# Fitting a Nanobody to a Salmonella DUF2635 Protein

An aspartate on a helix is the landmark of this site on the DUF2635 domain-containing protein of Salmonella enterica. The binder facing it is a nanobody (VHH) of 120 residues.

Target sequence: MKTFFIKPAPGRMVRDPDTLEFLQPDGEEKPFTPYWCRRLDDGDVIEFDPNEAQPAVTAGKAKAAVVTAADVEKSA

Starting binder: QVQLVESGGGLVQAGGSLRLSCAASGSDFSLQFVGWYRQAPGKQREVVATSTILGLTMYADSVKGRFTISRDNDKNTVDLQMNNLKPEDTADYYCRATVLDSSGNILPYWGQGTQVTVSS

Predicted structure:
Amino acid sequence: MKTFFIKPAPGRMVRDPDTLEFLQPDGEEKPFTPYWCRRLDDGDVIEFDPNEAQPAVTAGKAKAAVVTAADVEKSA
Amino acid sequence: QVQLVESGGGLVQAGGSLRLSCAASGSDFSLQFVGWYRQAPGKQREVVATSTILGLTMYADSVKGRFTISRDNDKNTVDLQMNNLKPEDTADYYCRATVLDSSGNILPYWGQGTQVTVSS
Repeated sequence: MKTFFIKPAPGRMVRDPDTLEFLQPDGEEKPFTPYWCRRLDDGDVIEFDPNEAQPAVTAGKAKAAVVTAADVEKSA
Repeated sequence: QVQLVESGGGLVQAGGSLRLSCAASGSDFSLQFVGWYRQAPGKQREVVATSTILGLTMYADSVKGRFTISRDNDKNTVDLQMNNLKPEDTADYYCRATVLDSSGNILPYWGQGTQVTVSS
């Protein structure tokens, strides 16, 4: 079964119908099902990439410091 | 404010193909969950195809293998390639997307719809 990572949209509380618990604010891995697609479609949850889920709070400052070695690695 | 505008609908013979396109316009927004819905005369609106921002897709059973949803996040477009069309695919087709605005709110938007008619 395919899975994806979702979290509640800002200000929303979303209950998992199988566990009966609220989805964690920071997000959880859930099966990619029609139920969760409905929650995406309603705007109650949002999908995120767990490898990029913690963006730096200094995004503006990070842009100014982009001339580091990371620029030469080329994200493919 | 975000607007969704569909194009590509029309009259086609059974077995033919059409490509629907949905373009989103506005300022300071990001499309999140996107999809195509349809409503035939006398029937309830149903989901046809959806795509998550990271590329997971889901299709109605009746269109699997014939329809393909695609999205271009840089151009803010959502397309639906419809192949091997059948008379039962005749419907108004609607683009729908949830949109993240600059304030962090996520809200759904609908397009106005485009008619697809498949003749036998």

That aspartate, target Asp41, meets the binder's Phe33, Tyr37, Arg96 and Thr98. The binder's CDR2 loop lies against target Phe4, Phe32 and Glu47. Numbering is sequential along each chain and follows no antibody scheme.

All structures and outcomes here are computed from modelled interfaces, and none is measured. Each candidate is made by mutating binder residues in the best design so far.

## Candidate 1

Problem: How does binding shift, if at all, with L54K and I106V?

Solution: Predicted binding hardly shifts, so neither mutation is kept. In CDR2, Lys54 retains leucine's backbone hydrogen bond to target Glu47 and replaces packing against target Asp49 with a salt bridge. In CDR3, Val106 still meets target Ile46 and adds Ala9 and Gly43 as the binder moves. These new contacts bring no net benefit.

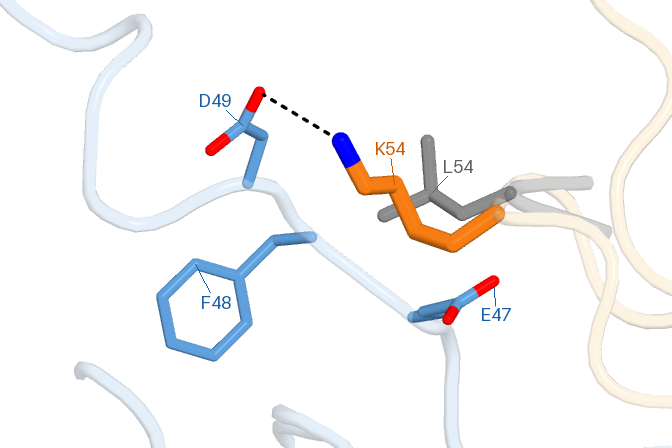
L54K beside target Glu47, Phe48 and Asp49, with the old side chain gray, the new one orange and target residues blue. Throughout, dashed lines are the polar contacts of just the one model drawn; the description keeps to bonds found in a majority of the models.

## Candidate 2

Problem: Does the variant with F33D and M58V gain or lose affinity?

Solution: It loses a great deal of predicted affinity and is dropped. Phe33 in CDR1 rests on target Cys37, Leu40 and Asp41, while Met58 in CDR2 covers target Phe32, Thr33, Pro34 and Cys37. The variant cannot be placed reliably. Aspartate may repel target Asp41, and valine may lack methionine's reach.

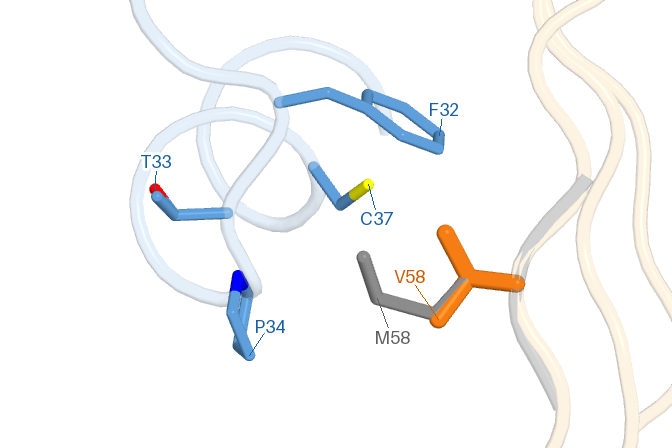
M58V laid onto the earlier pose, near target Phe32, Thr33, Pro34 and Cys37.

## Candidate 3

Problem: What is the verdict on L56I?

Solution: Unfavourable, with weaker predicted binding, so leucine stays. Leu56 in CDR2 nestles against target Phe4 and Phe32, whereas the isoleucine variant has no dependable pose. The two side chains are equal in size and both hydrophobic, which suggests that the position of the branch matters against these rings.

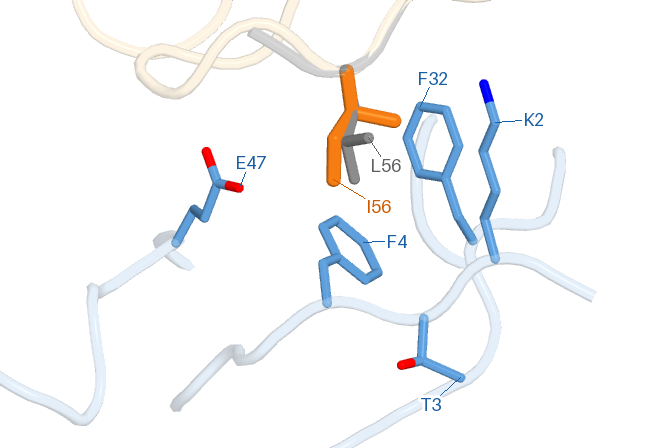
L56I laid onto the earlier pose, near target Phe4 and Phe32.

## Candidate 4

Problem: Are L54T, L56K and G104D worth making?

Solution: Probably not; binding is predicted to fall sharply, and they are discarded. Leu54 lies against target Glu47 and Asp49, Leu56 covers the target's phenylalanine pair, and Gly104 in CDR3 grazes target Pro10. The variant's placement is uncertain. A charged lysine on the aromatic patch is a plausible cause, though any of the three could contribute.

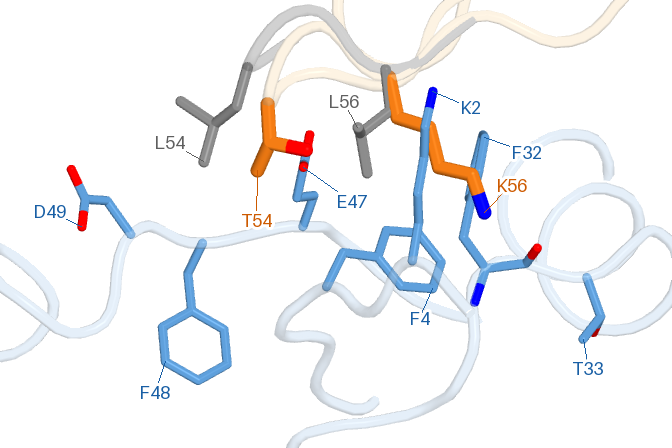
L56K and L54T laid onto the earlier pose, near target Phe4, Phe32, Glu47 and Asp49.

## Candidate 5

Problem: What impact do I53L and I106V have on binding strength?

Solution: Predicted binding strength increases, and both are carried forward. In a shifted pose, Leu53 in CDR2 keeps the backbone hydrogen bond to target Glu47 but loses isoleucine's packing there. Val106 extends its packing from target Ile46 to Ala9 and Gly43 and gains a backbone hydrogen bond to target Arg12. I106V also appears in the neutral candidate 1, so it cannot simply take the credit.

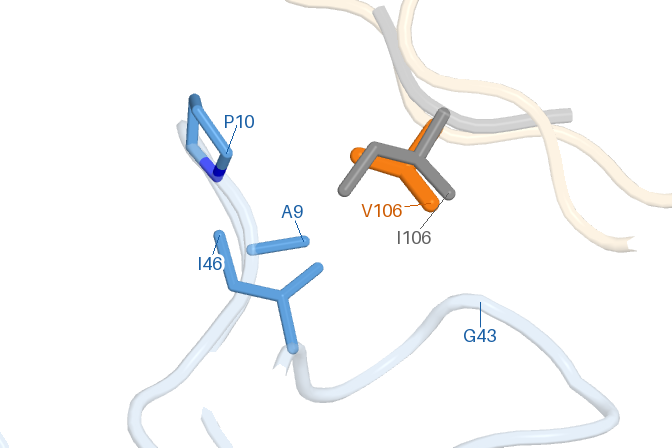
I106V beside target Ala9, Pro10, Gly43 and Ile46.

## Candidate 6

Problem: With Q32L, S102P and P108K, is the binder poorer or better than the best design so far?

Solution: It is predicted to be better, and all three are kept. Gln32 in CDR1 only brushes target Ile46, whereas Leu32 packs against target Val67. In CDR3, Pro102 grazes target Ser75 where serine has no steady partner. Lys108 replaces proline's faint touch on target Asp41 with packing on target Asp42 and a hydrogen bond to its backbone.

The pose shifts, parting binder Thr52 from target Phe4 and binder Val106 from target Ala9. Lysine plausibly suits this acidic stretch of helix, but its share of the gain is unknown.

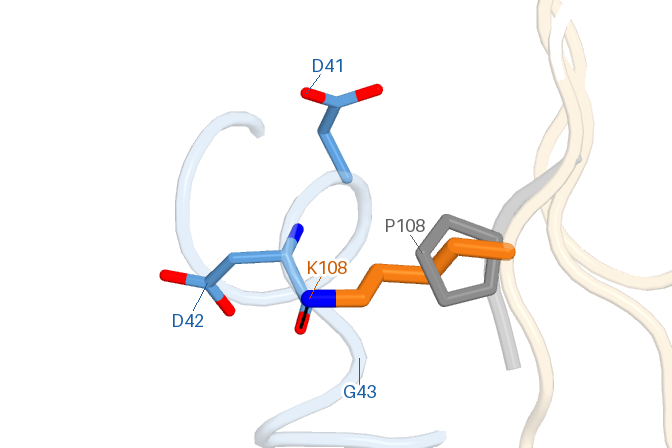
P108K beside target Asp41, Asp42 and Gly43, with the old binder laid onto the new pose.

## Candidate 7

Problem: Which way, if any, does binding shift with L54W and R96K?

Solution: Predicted binding shifts steeply downward, and the pair is rejected. Trp54 still touches target Glu47 and Asp49 but loses the backbone hydrogen bond to Glu47 and the contact with target Val66. Lys96 in CDR3 preserves arginine's interactions with target Asp41. The bulky indole may push CDR2 out of register, although the binder moves and gains packing elsewhere, leaving the cause uncertain.

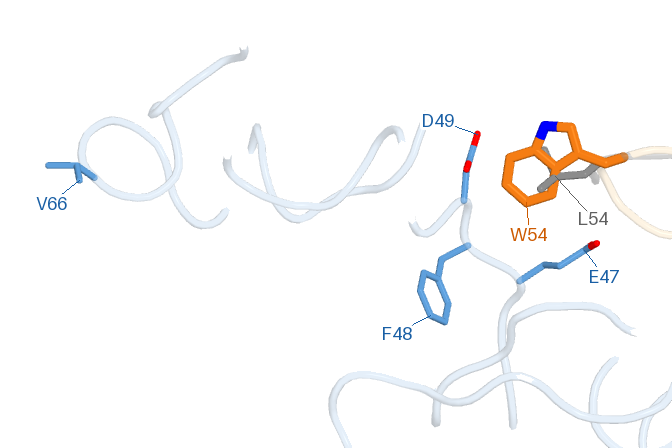
L54W beside target Glu47, Phe48, Asp49 and Val66.

## Candidate 8

Problem: Does the S103R variant gain or lose affinity?

Solution: Neither; predicted affinity is about the same, and serine stays. Ser103 in CDR3 skims target Ser75, and arginine merely skims target Lys74. This position seems too peripheral for the added charge to matter.

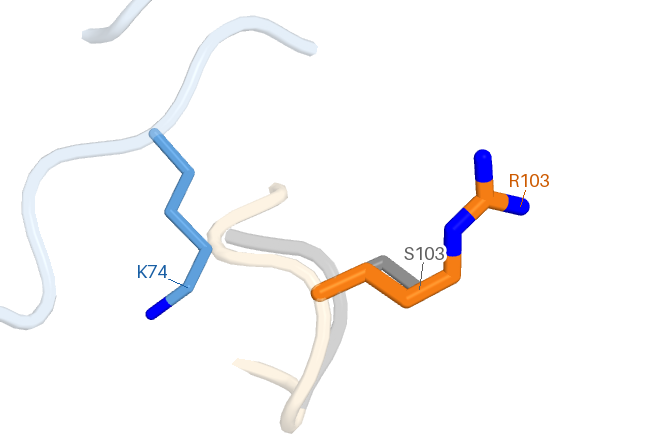
S103R beside target Lys74.

## Candidate 9

Problem: What is the verdict on F33K, L56W and V106L?

Solution: Very unfavourable, with far weaker predicted binding, so none is kept. Three hydrophobic contacts change together: Phe33 on the target helix, Leu56 on target Phe4 and Phe32, and Val106 on target Gly43 and Ile46. No trustworthy arrangement emerges. Charge at the first position or bulk at the others could spoil the fit.

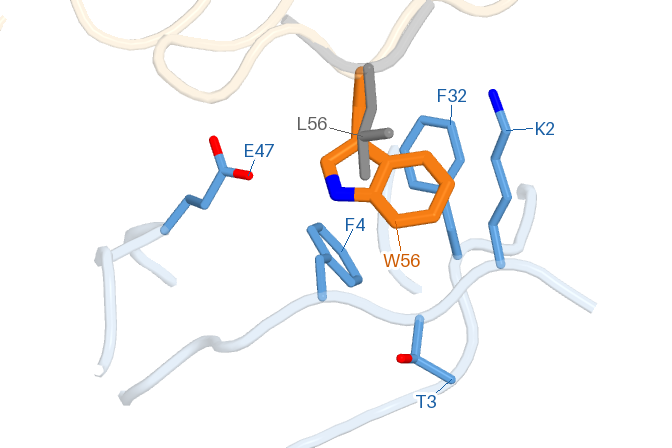
L56W laid onto the earlier pose, near target Phe4 and Phe32.

## Candidate 10

Problem: Are L32V and F33M worth making?

Solution: Probably not; a large fall in binding is predicted, and both are dropped. The binder sits differently, with position 32 moving from target Val67 to Leu40. Met33 touches target Cys37, Leu40 and Asp41 just as phenylalanine does, so the contacts alone do not explain the loss. A flexible chain may brace the helix less well than a rigid ring.

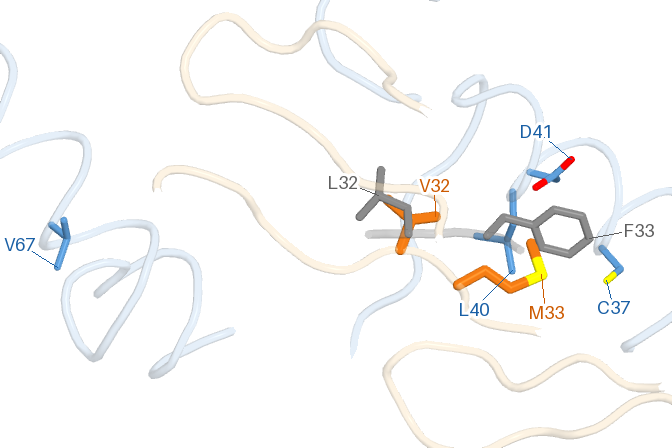
F33M and L32V with target Cys37, Leu40, Asp41 and Val67.

## Candidate 11

Problem: How does T50Q affect binding strength?

Solution: Predicted binding strength decreases greatly, so threonine remains. Thr50 in CDR2 only just reaches target Cys37, and with glutamine the binder has no reliable placement. There may be too little room for a longer polar side chain.

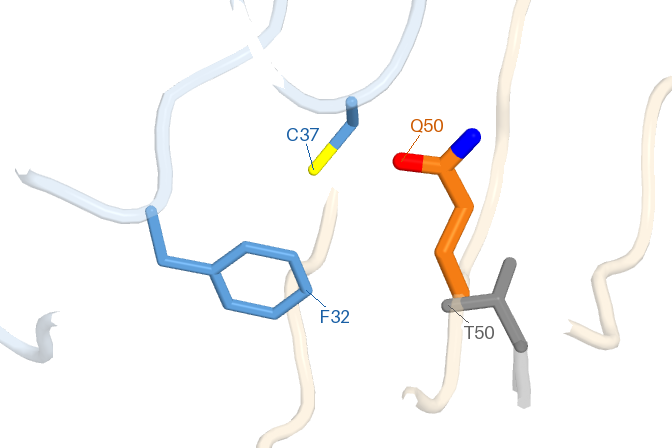
T50Q beside target Phe32 and Cys37.

## Candidate 12

Problem: With L53D and M58N, is the binder poorer or better than the best design so far?

Solution: It is predicted to be far poorer and is set aside. Leu53 bonds through its backbone to target Glu47 and touches target Val67, while Met58 covers the target patch around Phe32 and Pro34. The variant's pose is unresolved. Aspartate might repel Glu47, and the short, polar asparagine might leave the patch uncovered.

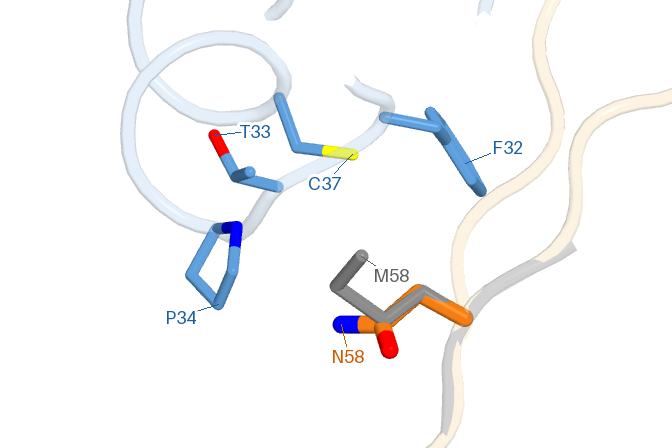
M58N laid onto the earlier pose, near target Phe32, Thr33, Pro34 and Cys37.

## Candidate 13

Problem: How does binding shift, if at all, with L56R, T57L and L100Y?

Solution: Predicted binding shifts far downward, and none is retained. In a different pose, Arg56 abandons target Phe4 and Phe32 for Thr19 and salt bridges with Glu21 and Glu28, close to the like charge of target Lys30. Binder Leu57 loses threonine's light touch on target Phe32. In CDR3, Tyr100 trades target Val67 for Met13, Pro25 and a hydrogen bond to the Leu23 backbone. These contacts apparently fail to compensate for the original fit.

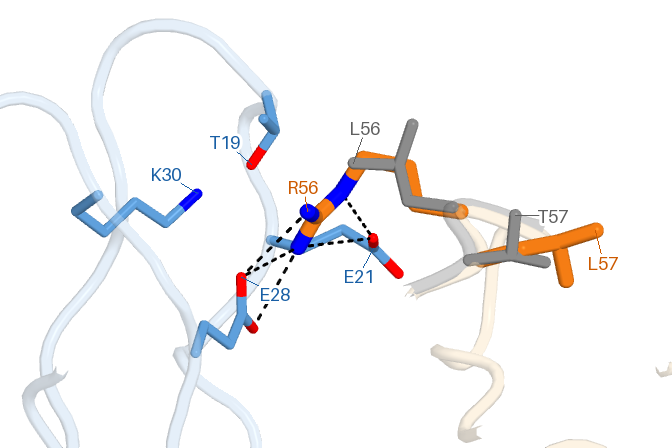
L56R and T57L with target Thr19, Glu21, Glu28 and Lys30, the old binder laid onto the new pose.

## Candidate 14

Problem: Does the variant with T98Y and L100G gain or lose affinity?

Solution: It loses much of its predicted affinity and is discarded. In CDR3, Thr98 sits against target Asp41 and Leu100 against target Val67; the variant yields no convincing complex. Tyrosine may crowd the helix, while glycine removes a packing side chain and may loosen the loop.

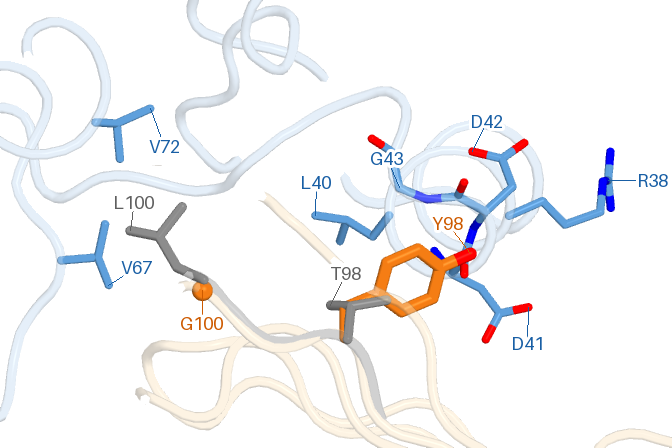
T98Y and L100G laid onto the earlier pose, near target Leu40, Asp41, Asp42 and Val67.

## Candidate 15

Problem: What is the verdict on L54H and K108Y?

Solution: Unfavourable, with much weaker predicted binding, so neither is adopted. Leu54 engages target Glu47, Asp49 and Val66, and Lys108 engages target Asp42. Where the replacements sit is unclear. Either ring could fit poorly, and tyrosine also removes a positive charge beside the acidic helix.

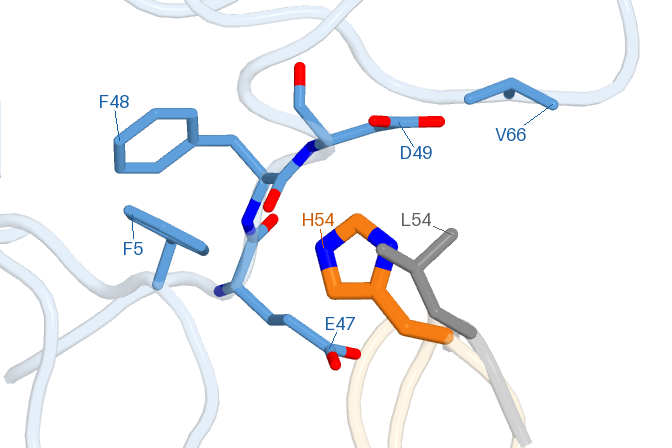
L54H laid onto the earlier pose, near target Glu47, Asp49 and Val66.

## Candidate 16

Problem: Is M58Y worth making?

Solution: Probably not; binding is predicted to fall, and methionine stays. Met58 spans target Phe32, Thr33, Pro34 and Cys37, whereas Tyr58 holds no steady contact. The binder shifts, and its Arg96 loses packing on target Asp41. This lone mutation suggests that flexible methionine follows the surface better than a stiff ring does.

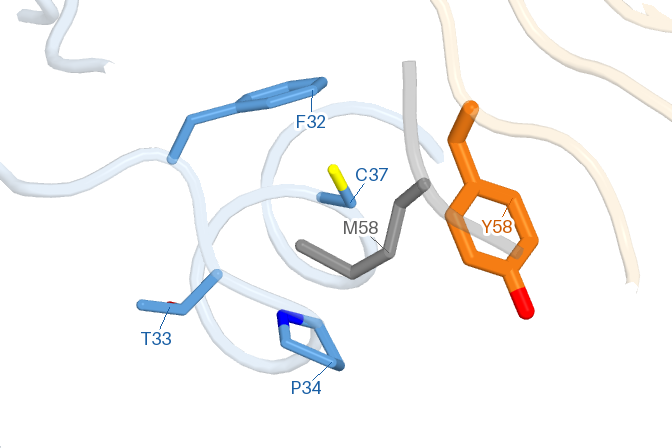
M58Y with target Phe32, Thr33, Pro34 and Cys37.

## Candidate 17

Problem: What impact do R96F and P102W have on binding strength?

Solution: Predicted binding strength decreases sharply, and both are rejected. Phe96 scarcely reaches target Asp41, losing arginine's salt bridge and hydrogen bond, and Trp102 loses proline's faint touch on target Ser75. As the pose shifts, binder Lys108 leaves target Asp42 to form a salt bridge with Asp41. Losing arginine is the likelier cause, though it is not tested alone.

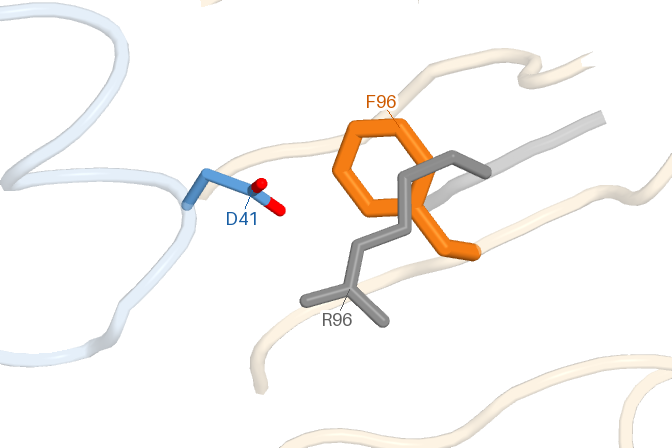
R96F beside target Asp41.

## Candidate 18

Problem: With G104P, is the binder poorer or better than the best design so far?

Solution: It is predicted to be better, and the mutation is kept. Gly104 only brushes target Pro10 and Ser75, whereas Pro104 packs against Pro10. The shifted pose returns binder Thr52 to target Phe4 and binder Val106 to target Ala9. Binder Arg96 loses packing on target Asp41 but keeps its salt bridge. Proline probably helps by adding nonpolar surface and stiffening CDR3.

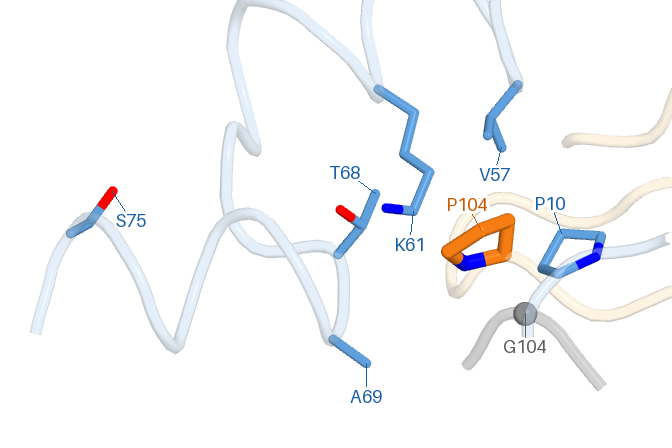
G104P with target Pro10, Val57 and Ser75.

## What this target wants

The overall best design carries Q32L, I53L, S102P, G104P, I106V and P108K. It is predicted to bind far better than the starting design, with a confidently modelled interface.

Final binder: QVQLVESGGGLVQAGGSLRLSCAASGSDFSLLFVGWYRQAPGKQREVVATSTLLGLTMYADSVKGRFTISRDNDKNTVDLQMNNLKPEDTADYYCRATVLDPSPNVLKYWGQGTQVTVSS

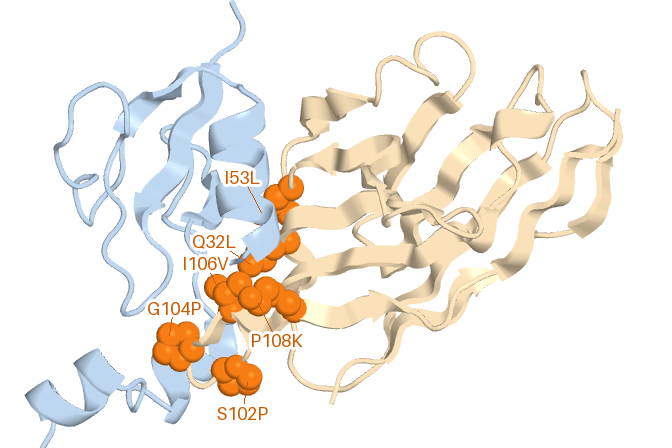
The final complex, with the target pale blue, the binder pale orange and side chains that differ from the start as orange spheres.

At the target helix, the predictions favor positive and hydrogen-bonding partners: binder Arg96 and framework Tyr37 for Asp41, and binder Lys108 for Asp42. The binder's aromatic Phe33 and compact Thr98 pack alongside.

In CDR2, they favor Leu56 on target Phe4 and Phe32, flexible Met58 around target Pro34, and a small Thr50, each supported by a single mutation. Binder Thr52 and the backbones of Leu53 and Leu54 hold target Glu47. In CDR3, they favor compact nonpolar residues, with Pro104 on target Pro10 and Val106 on target Ala9 and Gly43.

The predictions disfavor isoleucine at binder position 56, tyrosine at 58 and glutamine at 50. Combined mutations argue more tentatively against charge at 33 or 56, rings at 54 or 98, and removing the positive charge at 96 or 108.